Mutating a minibinder against a Caulobacter HTH marR-type domain-containing protein

The target is an HTH marR-type domain-containing protein from Caulobacter.

Target sequence: MLERQYLDLGTDYLLQTVALLGRLFDGDVSRGLVYLTALKASSLALSKVHLPAEGELDGDDPRRPVSLSSIARALSMPVETTRRQVVRLEQDGLVDRTANGGVKVRFATLDCQELTEALAANRLNVQKLGSAVQCLLADTVSRRKSA

Starting binder sequence: MSEEIKKELEESKKKIDEGFEIEDELKKRVESGDEDEGEVKIYLLLLFFEINFYAFYYFYFALLLSQ

Every structure and binding outcome here comes from computation, and nothing has been measured.

Round 1. Versus the starting design, the binder with L26F and A55V is predicted to bind more weakly. F26, in the binder's first helix, touches target L51 as leucine did. V55, in the second helix, still meets target Y13 and V126, but binder N52 loses its backbone hydrogen bond to target Y13. Branched valine may crowd this spot. Neither mutation is kept.

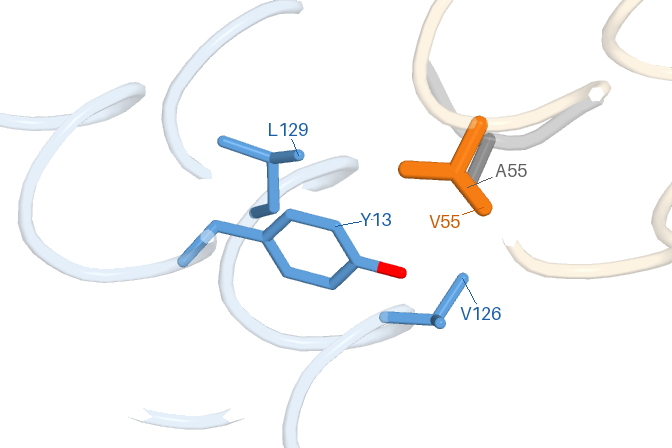
A55V beside target Y13, V126 and L129, with the old side chain gray, the new one orange and target residues blue. These views use one predicted model apiece and draw its polar contacts as dashes; a bond that most other predictions lack is treated as absent in the text.

Round 2. Modelled with the target, the R29E and A55W variant seems weaker than the best design so far. E29 gives up arginine's hydrogen bond to the backbone of target P52. W55 reaches further, to target G10 and L129, but binder F59 loses target L9 and L129, and the N52 backbone bond disappears again. Both larger residues at 55 may displace their neighbours, though neither is tested alone.

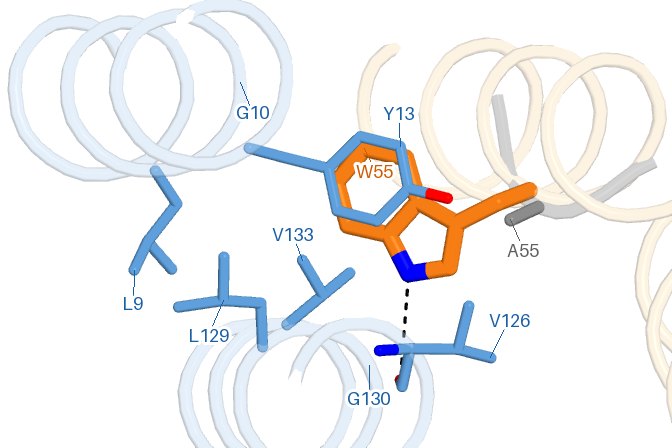
A55W among target G10, Y13, V126 and L129.

Round 3. Here F20L and Y43Q keep predicted binding steady. In the first helix, L20 holds on to target R123 but no longer reaches V126. In the second, Q43 gives up tyrosine's contact with P52 in a target loop. Neither ring appears essential, but a tie leaves the starting design in place.

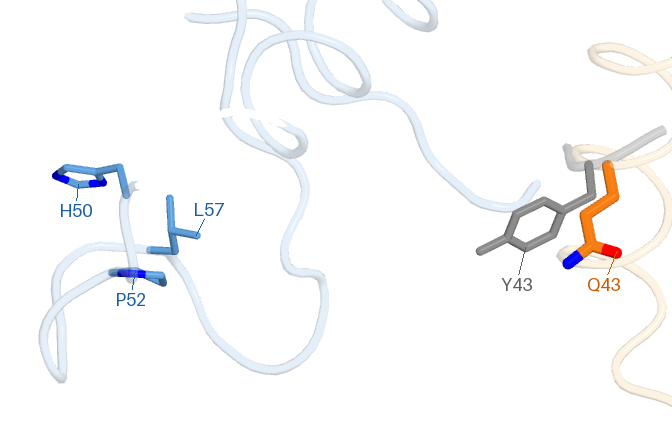
Y43Q near target H50, P52 and L57.

Round 4. Against the best design so far, the D36N and Y43E variant probably binds equally well in the model. N36, in the loop between the binder's helices, removes a negative charge near target D58 but loses a hydrogen bond to the backbone of target G55. E43 touches target L51 instead of P52. Gains and losses may cancel, and neither mutation is kept.

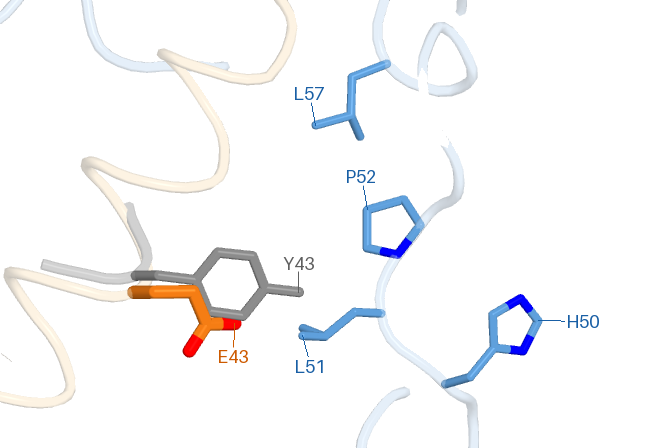
Y43E near target H50, L51, P52 and L57.

Round 5. The modelled R29M, E50D and A62F variant seems no different as a binder. M29 loses the bond to target P52, and position 50 stays at the fringe of the interface. F62 extends alanine's contact with target L137 to Y6, V133 and L136, while binder Q67 loses its backbone hydrogen bond to target R144. Extra hydrophobic contact brings no net gain, so the starting design stays.

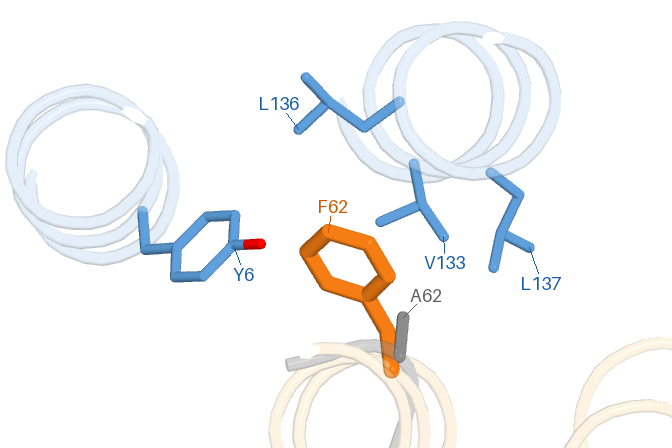
A62F among target Y6, V133, L136 and L137.

Round 6. Y43E and E50D leave predicted binding about where it was. D50, in the second helix, forms a salt bridge with target K40, while E43 has no stable partner and binder L26 loses target L51. Salt bridges must compete with water, which may limit their worth. The pair is not carried forward.

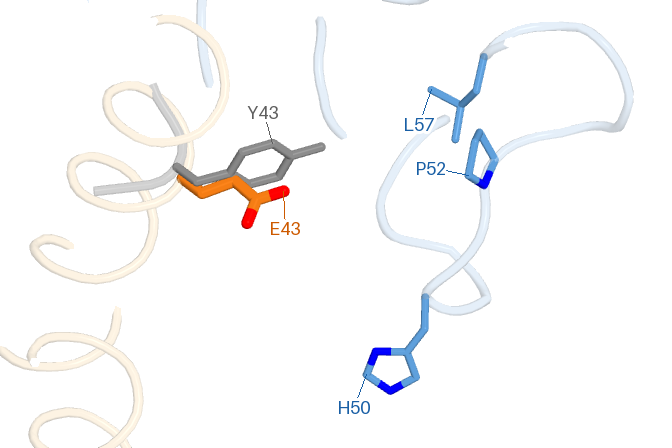
Y43E beside target H50, P52 and L57.

Round 7. Compared with the best design so far, the A62V and S66L variant is expected to be the weaker binder. Near the end of the second helix, V62 adds contacts with target Y6 and V133, and L66 with target L137 and T140. A backbone hydrogen bond to target R144 passes from binder Q67 to L66, and binder Y58 loses target G130. These contacts do not clearly explain the decline.

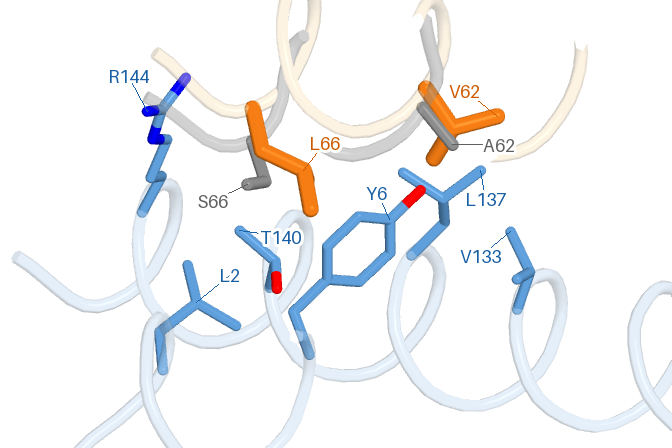
S66L and A62V near target Y6, V133, L137, T140 and R144.

Round 8. In its modelled complex, the E23M and E25K variant appears to match the best design so far. M23 keeps touching target L119 but cannot form glutamate's salt bridge with target R123, and K25 lets go of target L51. Binder D24 remains available to pair with R123, which may soften the loss. The starting design stays.

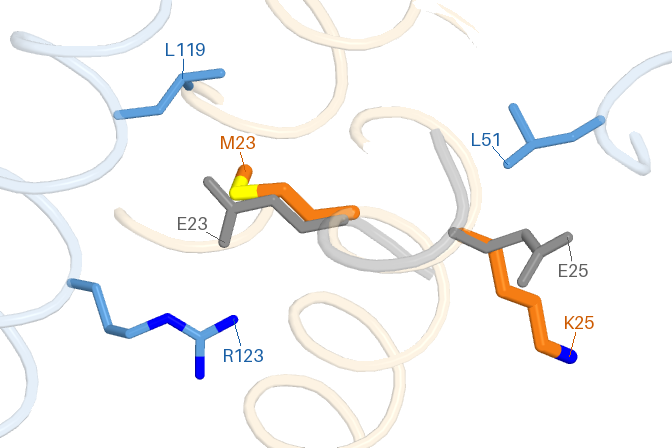
E23M and E25K near target L51, L119 and R123.

Round 9. Together, E25D, L65P and S66G lower predicted binding. The three positions lose their contacts with target L51, L137 and Y6, respectively, and binder A62 and Q67 also lose their partners. Proline lacks a backbone hydrogen bond donor and glycine is flexible, so side by side they plausibly fray the end of the second helix.

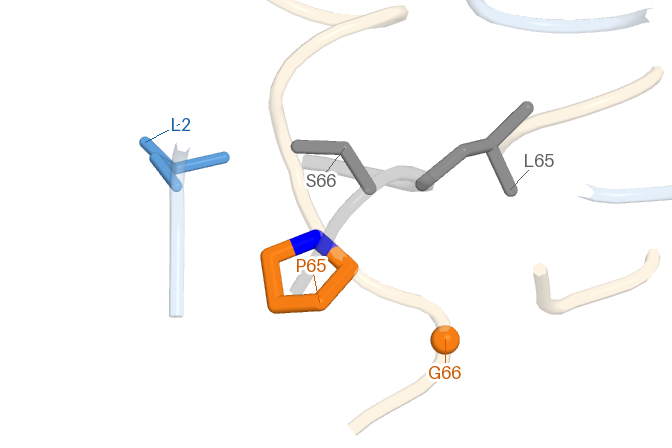
S66G and L65P near target L2, with the old binder laid onto the new pose.

Round 10. Versus the best design so far, the I42N and Y43E variant is predicted to be the stronger binder. I42, early in the second helix, lay against target L39 and F107. N42 keeps L39, touches target A108, and hydrogen bonds to target Y35 and the backbone of R106. Binder G38 also gains a backbone hydrogen bond with target A108. E43 has no stable contact and featured in two ties, so the likelier cause is asparagine satisfying polar groups that isoleucine cannot. Both mutations are carried forward.

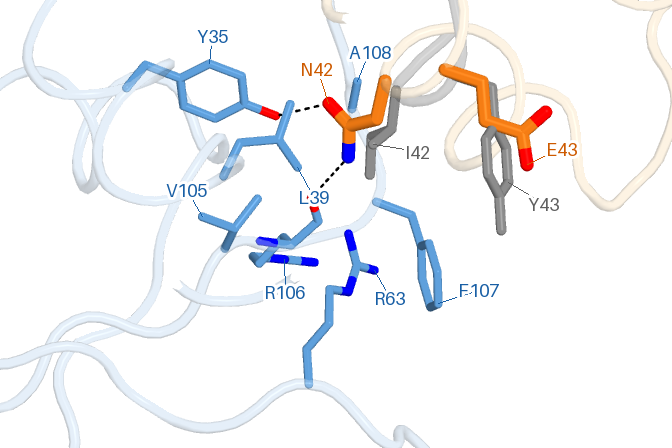
I42N and Y43E near target Y35, L39, R63, R106, F107 and A108.

Round 11. With D36N and A62G added, the modelled binder seems stronger than the best design so far. Position 36 has no stable contact before or after in this comparison. G62 only grazes target V133 and L137, which alanine rested on, while binder Y58 regains target G130 and binder F59 gains a backbone hydrogen bond to target Y6. The helix may settle differently, but phenylalanine's tie in round 5 argues against a simple size rule at 62. Both mutations are kept.

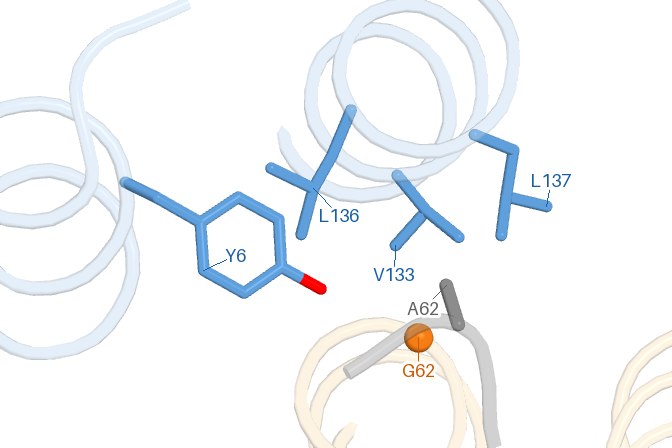
A62G facing target Y6, V133, L136 and L137.

Round 12. Here E23L, L46M and Y58L sharply lower predicted binding. L23 loses the salt bridge to target R123, and M46 keeps target L39 but loses K40. L58 barely reaches target G130 and V133, where tyrosine lay flush, and cannot make its hydrogen bond to target Q134. Since round 8 tolerated losing that salt bridge, suspicion falls on the two second-helix mutations.

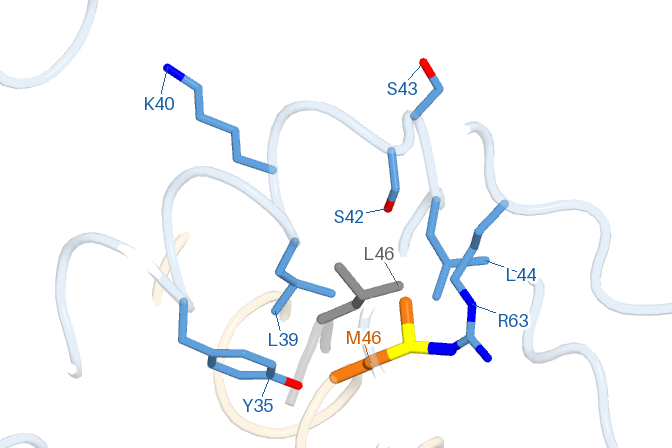
L46M near target Y35, L39, K40 and S43.

Round 13. Relative to the best design so far, the K27R, N42F and G62S variant is probably weaker in the model. R27 shifts from target L119 to T116, with its positive charge still near target R123. S62 gains hydrogen bonds to target Y6. F42 touches target L39, S43, R63 and F107 but forfeits the bonds to Y35 and R106, and binder G38 loses its bond to target A108. This fits a preference for asparagine over hydrophobic residues at 42, without isolating it.

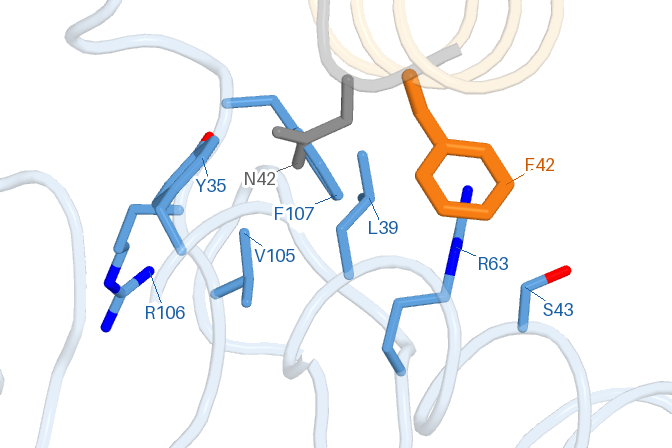
N42F among target Y35, L39, S43, R63, R106 and F107.

Round 14. The E39Q, F49M and L63M variant, modelled with the target, is seemingly a stronger binder. All three lie in the second helix. Q39 stays on target F107 and sheds a charge near an acidic target loop. F49 only brushed target K40, whereas flexible M49 settles against target L36, as binder L45 now does. M63 keeps target Y6 but leaves E3. Better hydrophobic fit may help, though the credit cannot be divided. All three are kept.

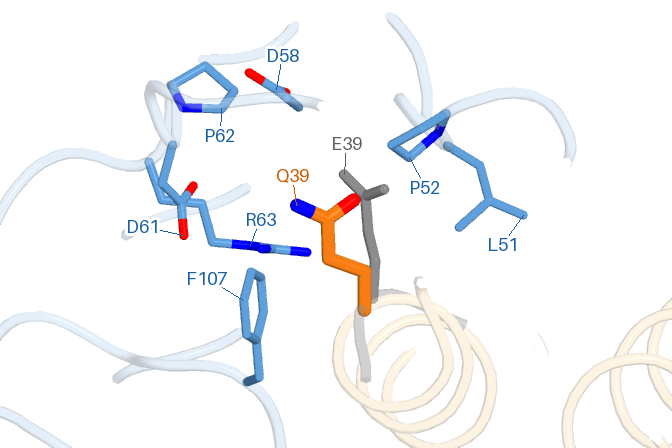
E39Q near target D58, D61, R63 and F107.

Round 15. G38L, L44Q and M49F cause a large drop in predicted binding. L38 touches target F107 but loses glycine's backbone hydrogen bond with target A108. Q44 puts a polar amide against hydrophobic target L119, and F49 touches target L36 and K40. Binder K27 and V30 lose target L119 and C112. Earlier designs accommodated F49, so crowding at 38 or polarity at 44 seems the likelier cause.

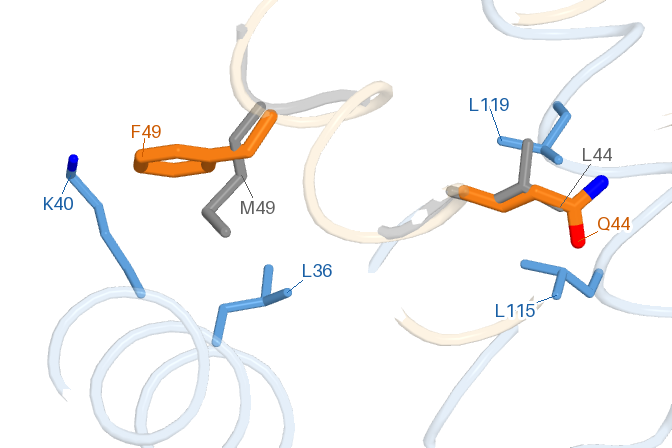
M49F and L44Q near target L36, K40, L115 and L119.

Round 16. Versus the best design so far, the L9A and S66N variant is expected to bind equally well. Binder L9, in the first helix, hardly reached target Q134 and L137, so alanine gives up little. N66 trades serine's hydrogen bond to target Y6 for contact with target L136. Backbone bonds to target Y6 move from binder G62 to F59 and M63, perhaps compensating. Neither mutation is kept.

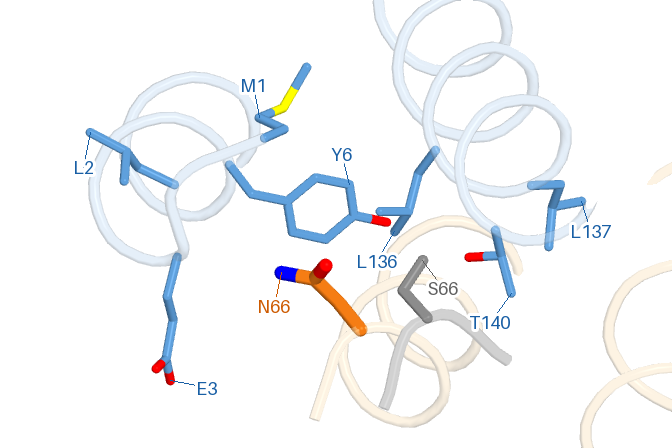
S66N near target Y6, L136, L137 and T140.

Round 17. In the model, the F48V and N52Y variant seems a far weaker binder. Both sit midway along the second helix. V48 is too short to cover target L119 and N122 as phenylalanine did. Y52 lies against target Y13, L14 and T17 but loses asparagine's hydrogen bonds to Y13 and N122. Losing central packing and polar pairing together plausibly explains the drop.

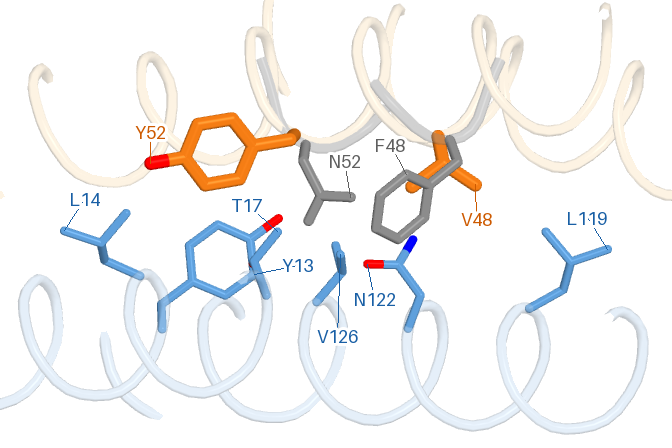
N52Y and F48V near target Y13, L14, T17, L119 and N122.

The best design overall comes from round 14 and carries D36N, E39Q, I42N, Y43E, F49M, A62G and L63M. It is predicted to bind far better than the starting design, with a confidently modelled interface.

Final binder sequence: MSEEIKKELEESKKKIDEGFEIEDELKKRVESGDENEGQVKNELLLLFMEINFYAFYYFYFGMLLSQ

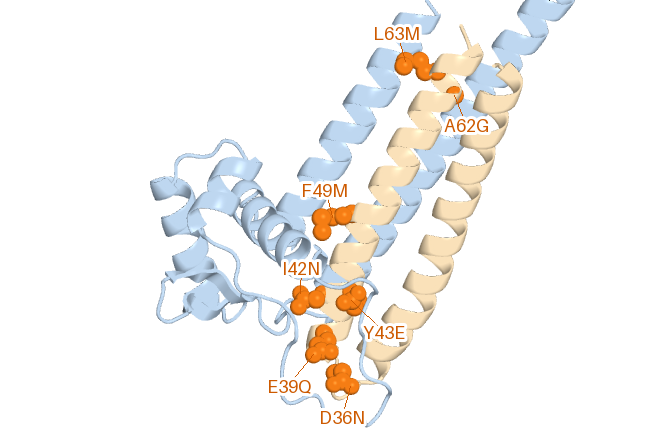
The whole final complex, with the target pale blue, the binder pale orange and side chains that differ from the start as orange spheres.

The predictions favor an interface carried by the binder's second helix, though every inference rests on mutations made in groups. At its start, they favor glycine at 38 against the backbone of target A108, neutral glutamine at 39, and asparagine at 42 bonding to target Y35 and R106. Hydrophobic L44, L45, L46, F48 and M49 then cover target L36, L39 and L119. Further along, the favored pattern is asparagine at 52 for target Y13 and N122, small alanine at 55, tyrosine at 58 for target G130, V133 and Q134, and phenylalanine at 59 against target Y6 and L129. Glycine at 62 belongs to the best combination, while the first helix supplies acidic partners for target R123. Positions 23, 43 and 50 appear more forgiving.

The predictions argue against bulk at 38 or 55, hydrophobic residues at 42 or 52, a polar residue at 44, smaller side chains at 48 or 58, and helix breakers at 65 and 66. They favor preserving close fit and hydrogen bonds over simply adding hydrophobic contact.